What would you set against an arginine that stands on a protein's surface with a second arginine right beside it? Keep that pair in mind, because much of this site is arranged around it. The target is a DNA-binding transcriptional regulator of the ArsR family, from Marinospirillum, and the chain shown may be only one domain of it. Proteins of this family typically bind DNA and repress genes.

The target's sequence: MNLEKMRSQAKEASCFLQACAHQSRLMLLCQLIQEEMNVGQLEERLGIQQPSLSQQLGVLRRQGLISGRRSGQQVYYRVSDSRAKSLVENLYQIFCEEKVNNG

The binder is a small helical protein of 73 residues, and this is where it starts: MSELEKLIEKAEQQEEQFFEIFNKLKRRVRKMGDSPEAKKILKKLKKEQRKVNNYFALLILRLDELKKEEEKQ

A model of the two together, with the target as the first chain:
Amino acid sequence: MNLEKMRSQAKEASCFLQACAHQSRLMLLCQLIQEEMNVGQLEERLGIQQPSLSQQLGVLRRQGLISGRRSGQQVYYRVSDSRAKSLVENLYQIFCEEKVNNG
Amino acid sequence: MSELEKLIEKAEQQEEQFFEIFNKLKRRVRKMGDSPEAKKILKKLKKEQRKVNNYFALLILRLDELKKEEEKQ
């Protein structure tokens, strides 16, 4: 791998990490990996108030990390980036699972 | 920035303005006390706020779909 390719890959990884680096966005991604949800369900489940909830969903949409689909008069969101799914699952293991000594 | 992305940003700004209005109204109703009438008004305001939120979510979804179709051409 040459240096220019390494720099390009590092830039792409950095941009991806910046898109994920927010408490509310990590919570949204974690929830949406498990289940598609509309904005009302997300607000109730995660306690993220408006306008922040819609703002953070907008960031994730613009970065391509989530997609919406229409169902009736609602939009249901899902994670649409496999890297985001992998990152969140690994972060969950590191920070959210109870640490257990392997004895 | 594409014309459709500018429209999405404008829609997001309009939704934020509605949230500001709803938040001010809810605060005013809470200051009136916790009578049965005040509680009923708060419940209705929350319901109307959710309807506005759903409307903008649908609008933004449609605009985003059009933007993506335009980018494919």
């Amino acid at each position: 791998m040459n240096l220019e390719k390494m720099r390009s890959q590092a830039k792409e990884a950095s941009c991806f990490l910046q898109a994920c680096a927010h408490q509310s966005r990590l919570m949204l991604l974690c929830q949406l990996i498990q289940e598609e949800m509309n904005v009302g369900q997300l607000e109730e489940r995660l306690g993220i108030q408006q306008p922040s909830l819609s703002q953070q969903l907008g960031v994730l949409r613009r970065q391509g990390l989530i997609s919406g689909r229409r169902s009736g008069q609602q939009v249901y969101y899902r994670v649409s980036d496999s890297r985001a799914k992998s990152l969140v699952e690994n972060l969950y293991q590191i920070f959210c699972e109870e640490k257990v000594n392997n004895g | 920035m594409s014309e459709l992305e500018k429209l999405i940003e404008k829609a997001e700004q309009q939704e934020e303005q509605f949230f500001e209005i709803f938040n001010k109204l809810k605060r005013r109703v809470r200051k009136m006390g916790d009578s049965p009438e005040a509680k009923k008004i708060l419940k209705k305001l929350k319901k109307e706020q959710r309807k506005v939120n759903n409307y903008f979510a649908l609008l933004i979804l449609r605009l985003d779909e059009l933007k993506k179709e335009e980018e494919k051409q």

Everything here, structures and outcomes alike, is computed; when I call a mutant stronger or weaker, that is a model's prediction, and no experiment stands behind it.

Now we can number things. The arginines are the target's R61 and R62, on a helix. The binder's helix 1 sends E5 to R61 and E12 to both, as salt bridges, and D64 on helix 2 pairs with R61 too. Further along helix 1, E16 hydrogen-bonds to the target's Q55 and F19 rests on Q50 and P51. Helix 2 lays L58 and L61 across a strand region around R70 and V75, while its N53 reaches V39, Q50 and S54, and its R50 pairs with the target's acids E43 and E44. This is our first baseline. Each mutant changes the current baseline, and replaces it only if it is predicted to be better.

How would you rate E to A at position 15 as a modification to the binder's binding? Harmful, most likely. E15 sits on helix 1 and only grazes the target's S54; A15 has no lasting contact at all. Nearby, the binder's N53 gives up its hydrogen bond to S54 and leans on Q50 instead. Perhaps the lost negative charge matters on a site this rich in arginine. The baseline stays.

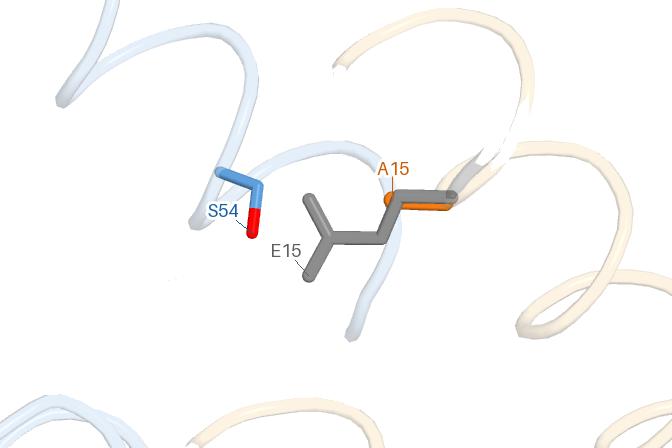
E to A at position 15, beside the target's S54, with the old side chain in gray, the new one in orange and the target in blue. These views use one predicted model apiece and draw its polar contacts as dashes; the text goes by what most predictions agree on, which may be fewer bonds.

Would the mutant with L to V at position 61 bind the target weaker than the baseline, or stronger? Weaker, most likely. On helix 2, L61 covers the target's G68, R69, R70 and V75, and V61 keeps only G68 and V75. The likely reason is size: valine is greasy too, but shorter. E5 also loses its salt bridge with R61, so the damage may not be purely local. We keep L61.

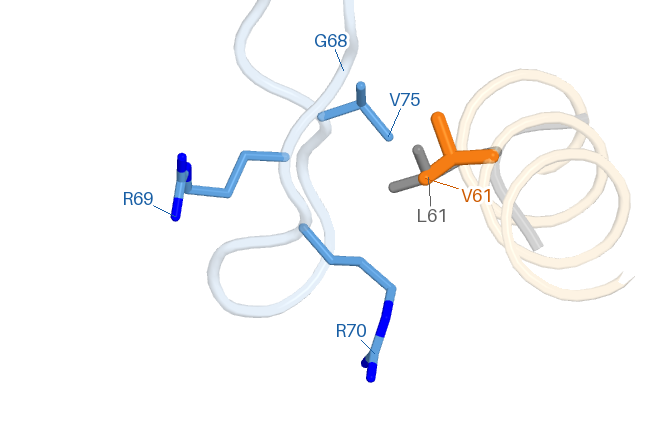
L to V at position 61, with the target's G68, R69, R70 and V75.

May I ask you whether N to L at position 53 makes the binder hold the target less or more avidly than the baseline? Less avidly, by the prediction. N53, on helix 2, touches V39 and hydrogen-bonds to Q50 and S54. L53 still packs against V39 and Q50 but can't make those hydrogen bonds, although the binder's E15 picks one up with S54. A greasy side chain seems a poor trade among polar neighbors, an idea to hold loosely for now. N53 stays.

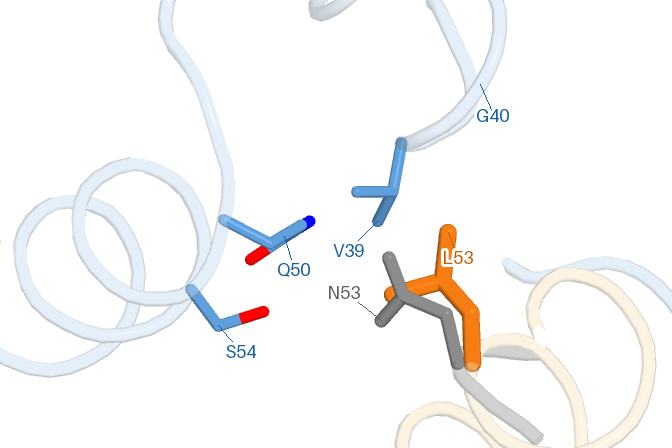
N to L at position 53, with the target's V39, G40, Q50 and S54.

Is D to L at position 64 deleterious to binding of the target? Yes, deleterious, the model predicts. D64 lies toward the end of helix 2 and forms a salt bridge with the target's R61. L64 still rests against that arginine, but without a charge to offer it, which probably explains the loss. E5's salt bridge with R61 goes as well. The baseline is unchanged.

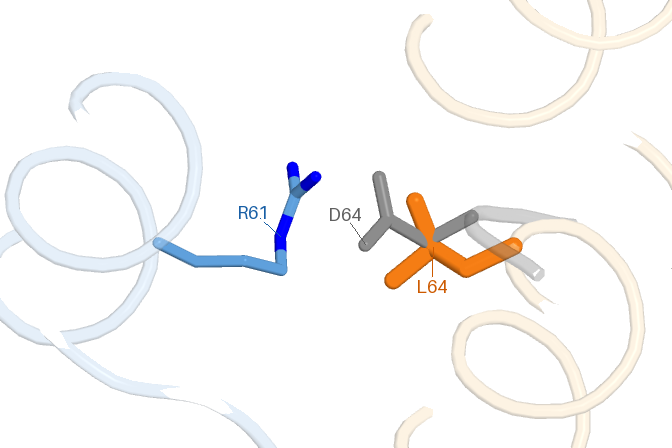
D to L at position 64, facing the target's R61.

Does E to V at position 12 reduce the binder's affinity for the target? Yes, the predicted affinity seems to decrease. E12, in the middle of the helix 1 face, bridges both R61 and R62; V12 has no steady contact with the target. An uncharged side chain presumably leaves the arginine pair less well answered. E12 remains.

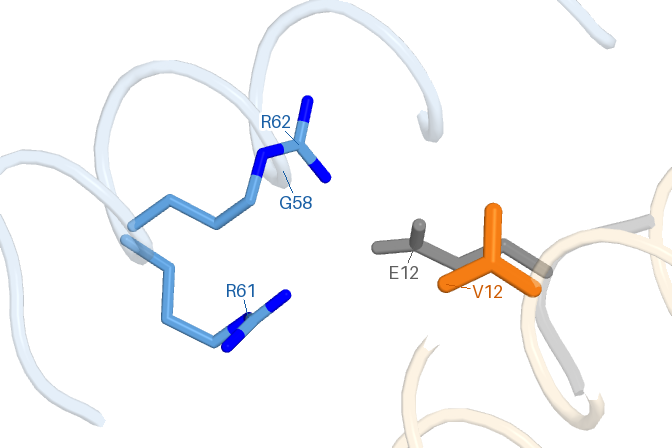
E to V at position 12, near the target's G58, R61 and R62.

How would you describe the impact of E to Q at position 15 on binding? Negative, most likely. Here is a gentler change than alanine: nearly the same size, still polar, only the charge gone. Q15 grazes S54 just as E15 does, yet elsewhere E5 loses its bridge to R61 and N53 its hydrogen bond to Q50. Since alanine and glutamine both lack the charge and both fare worse, the charge is a reasonable suspect. We stay with E15.

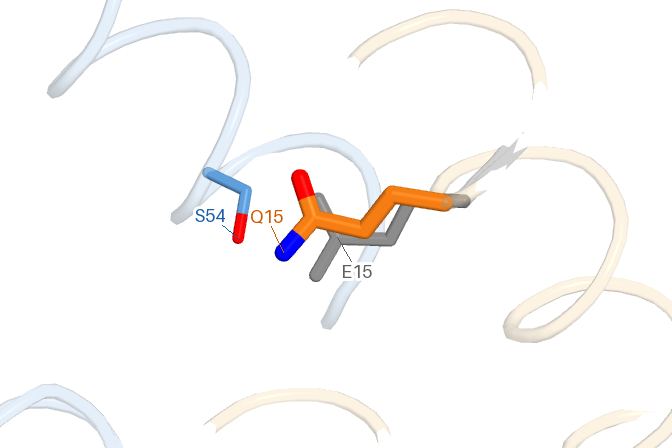
E to Q at position 15, beside the target's S54.

Rate L to Y at position 58 as a modification to the binder's binding. Harmful, by prediction. L58, on helix 2, packs against the target's R70, Q73 and V75. Y58 gains a hydrogen bond to R70 and still packs on it, but gives up Q73 and V75, and E5's bridge to R61 disappears too. The larger, more polar ring probably suits this greasy patch less well. L58 stays.

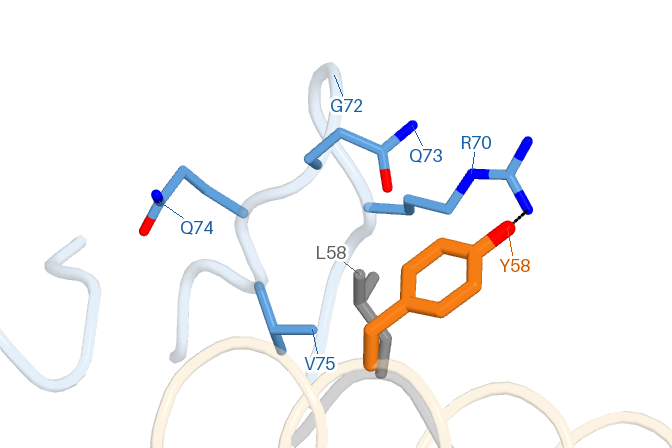
L to Y at position 58, with the target's R70, G72, Q73, Q74 and V75.

Would F to L at position 19 leave the binder weaker than the baseline, or stronger? Stronger, most likely. F19 sits on helix 1 against Q50 and P51, and L19 packs on the same two residues. The neighboring E20 now touches P51 as well, while E5 loses its bridge to R61. Perhaps the smaller side chain, still greasy, lets the helix settle more comfortably here. This mutation is carried forward: the baseline now has L19.

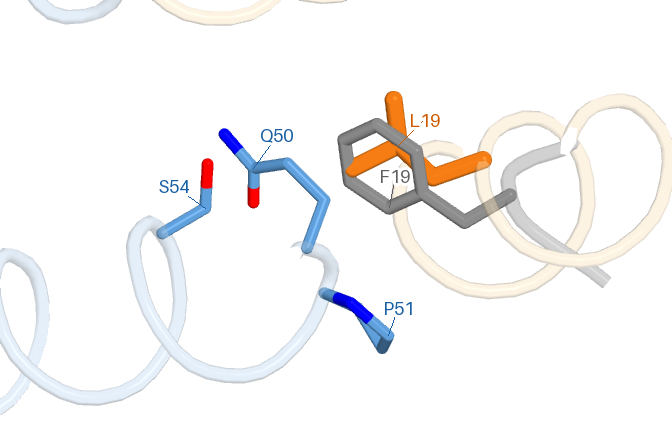
F to L at position 19, with the target's Q50, P51 and S54.

May I ask you to say whether D to Q at position 64 makes the binder grip the target less or more avidly than this new baseline? Less avidly, it is predicted. Q64 lies against R61 where D64 forms a salt bridge. Glutamine is polar, leucine was greasy, and neither does as well as the acid, so the missing negative charge is the likely culprit. D64 stays.

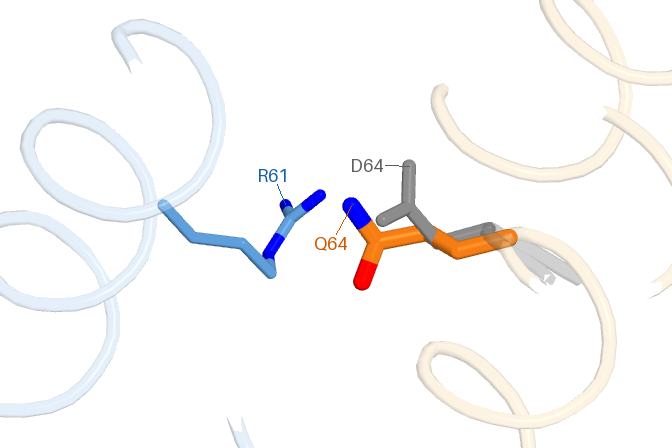
D to Q at position 64, facing the target's R61.

Is N to V at position 53 deleterious to binding of the target? No, it is neutral, as far as the model can tell. V53 packs on V39 and Q50 and loses the hydrogen bonds to Q50 and S54, just as leucine did. So the lost hydrogen bonds can't be the whole story. Valine's smaller bulk may be easier to fit, though leucine was tried on the earlier baseline, with F19. With no gain, N53 is kept.

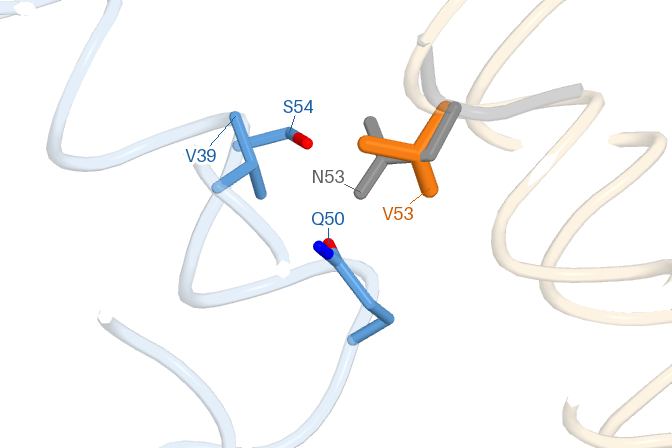
N to V at position 53, with the target's V39, Q50 and S54.

Does L to V at position 58 reduce the binder's affinity for the target? No, the predicted affinity seems steady. V58 keeps R70 and V75 and exchanges Q73 for its neighbor Q74. A smaller greasy side chain apparently still serves, where the tyrosine did not. L58 remains in the baseline.

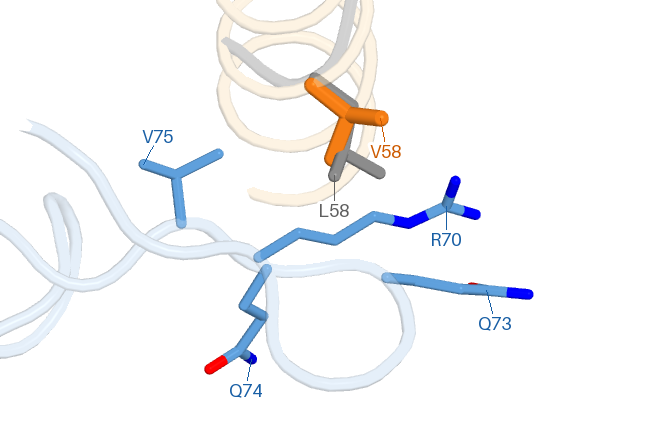
L to V at position 58, with the target's R70, Q73, Q74 and V75.

How would you describe the impact of E to H at position 20 on binding? Negligible, most likely. E20 is on helix 1, packed against the target's P51, and H20 packs there too. Proline offers no charge to pair with, which may be why this acid can be replaced. E20 is kept.

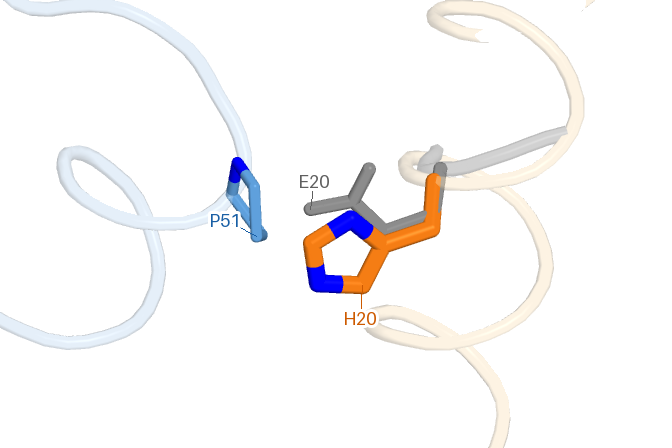
E to H at position 20, beside the target's P51.

Rate E to D at position 15 as a modification to the binder's binding. Beneficial, most likely. That is curious, because in this baseline E15 hydrogen-bonds to S54, while D15 merely brushes it, and N53 loses its packing on V39. The contacts don't explain the gain. What fits all three replacements is that aspartate keeps the negative charge that alanine and glutamine gave up. The mutation is carried forward, so the baseline now has D15 and L19.

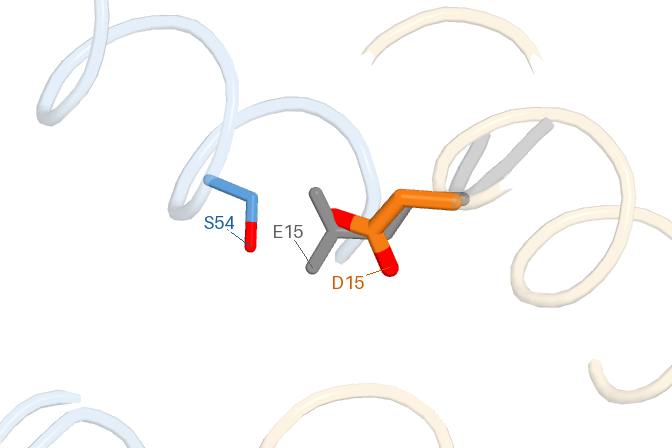
E to D at position 15, beside the target's S54.

Would L to F at position 4 give a weaker binder than the baseline, or a stronger one? Probably neither; the two are predicted to be roughly equal. Position 4 is near the start of helix 1, and neither side chain steadily touches the target. Around it, E5 regains its salt bridge with R61, but K67 brings a like charge near that arginine and I60 stops packing on it. These changes may simply offset one another. L4 stays.

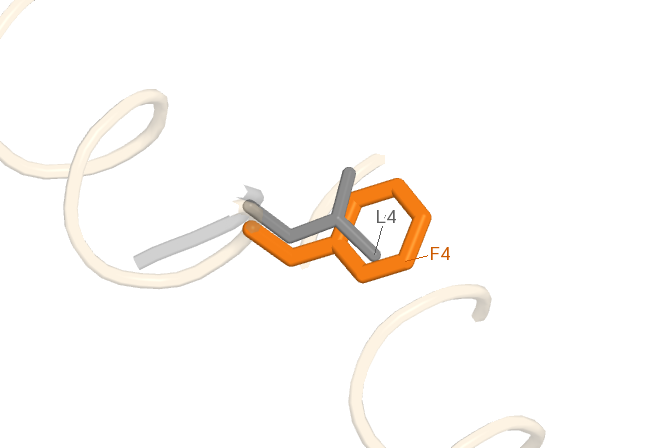
L to F at position 4, where no target residue is close enough to be drawn.

May I ask you whether R to E at position 27 leaves the binder holding the target less or more avidly than the baseline? Equally avidly, by the prediction. This is a full reversal of charge, but R27 lies on helix 1 out of steady contact with the target, and so does E27. Distance is the simplest explanation. R27 is kept.

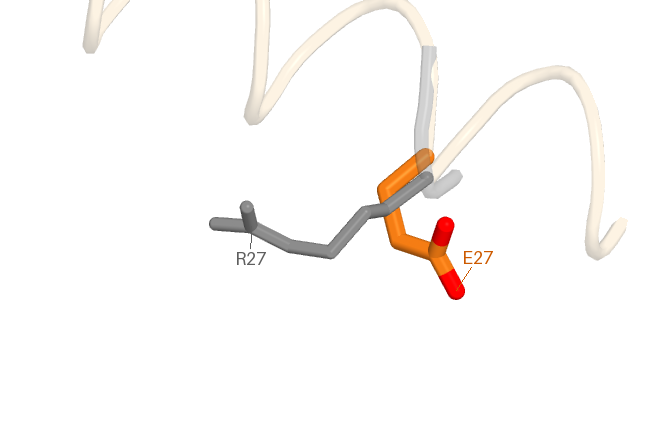
R to E at position 27, where no target residue is close enough to be drawn.

Is L to V at position 58 deleterious to binding, now that D15 is in place? No, it is again predicted to be neutral. The contacts change as they did before: R70 and V75 are kept, and Q74 replaces Q73. The tolerance for a smaller greasy side chain seems to hold on both baselines. L58 stays.

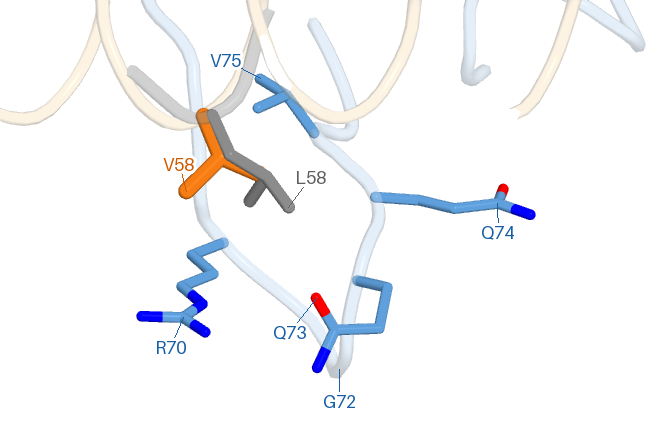
L to V at position 58 on the newer baseline, with the target's R70, G72, Q73, Q74 and V75.

Does L to H at position 61 reduce the binder's affinity for the target? Yes, and the predicted decrease is large. H61 still touches G68, R69 and V75 but loses R70, and the whole binder shifts. L19 lets go of Q50 and P51, E20 leaves P51, and E5 moves over to R62. A polar ring is probably a poor substitute for a greasy side chain at the center of this patch. L61 stays.

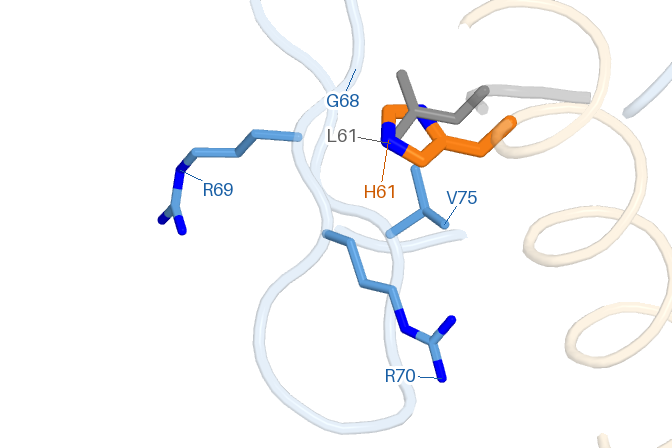
L to H at position 61, with the target's G68, R69, R70 and V75.

How would you describe the impact of E to Y at position 12 on binding? Strongly negative, most likely. Y12 does find something to touch, packing on G58 and R62, but both salt bridges are gone. Valine lost them too and also did worse, so contact without charge doesn't seem to satisfy these arginines. E12 stays.

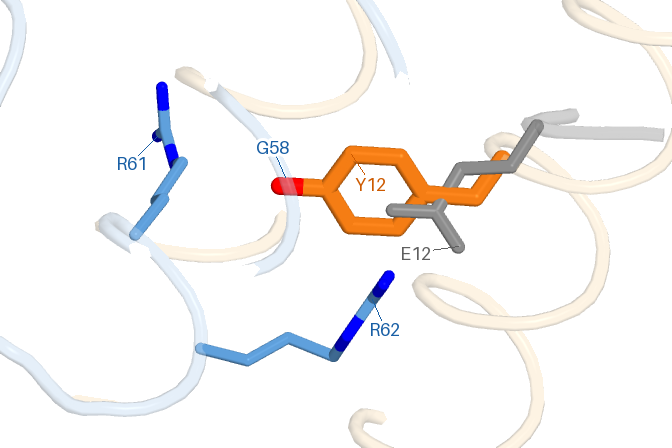
E to Y at position 12, with the target's G58, R61 and R62.

Rate A to G at position 57 as a modification to the binder's binding. Neutral, most likely. A57, on helix 2, packs on the target's V75, and G57 hardly reaches it. The side chain is so small that its loss may cost little while L58 and L61 cover the same valine. A57 is kept.

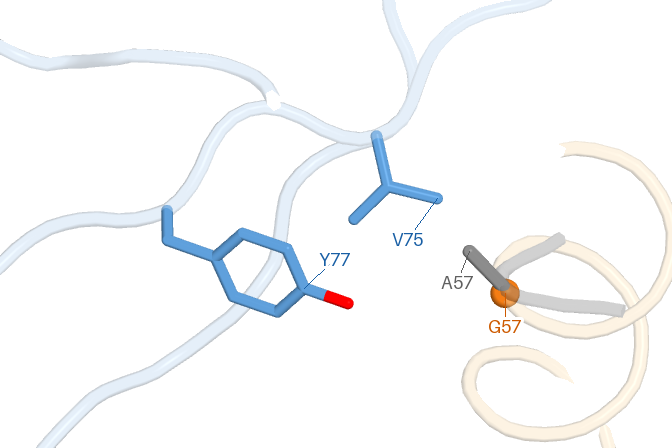
A to G at position 57, with the target's V75 and Y77.

So where does that leave us? The best design by prediction is the starting binder with two mutations, F to L at position 19 and E to D at position 15: MSELEKLIEKAEQQDEQFLEIFNKLKRRVRKMGDSPEAKKILKKLKKEQRKVNNYFALLILRLDELKKEEEKQ

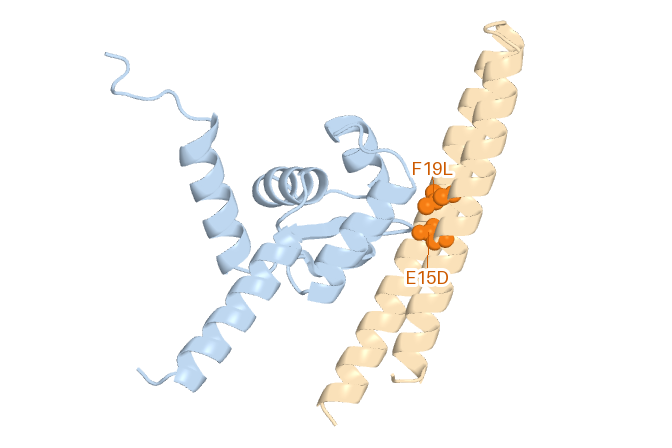
The whole final complex, with the target in pale blue, the binder in pale orange and the side chains at positions 15 and 19 as orange spheres.

What, then, does this target want from a binder? First, the predictions favor acids facing the arginines. Position 12 should stay a glutamate, bridging R61 and R62, and position 64 an aspartate, bridging R61; every uncharged replacement tried at either was predicted to be worse. Position 15 also seems to want a negative charge, with aspartate preferred to glutamate, though the contacts don't tell us why. E5's bridge to R61 looks less essential, since the design improved at position 19 while losing it.

Second, they favor greasy side chains of the right size against the strand region. Position 61 wants leucine: valine falls short, and histidine does great harm. Position 58 accepts leucine or valine but not tyrosine. On helix 1, position 19 prefers leucine to phenylalanine against Q50 and P51.

Third, some places are forgiving. Asparagine or valine will do at position 53, where leucine looked worse, though on an earlier baseline. Positions 20 and 57 tolerated the one change tried at each, as did positions 4 and 27, which lie away from the target. R50, paired with E43 and E44, and E16, bonded to Q55, were never varied, so keeping them is sensible but untested even by computation.

What should you avoid? Above all, taking the charge away from the acids that face R61 and R62, and putting a polar ring where leucine covers G68, R70 and V75.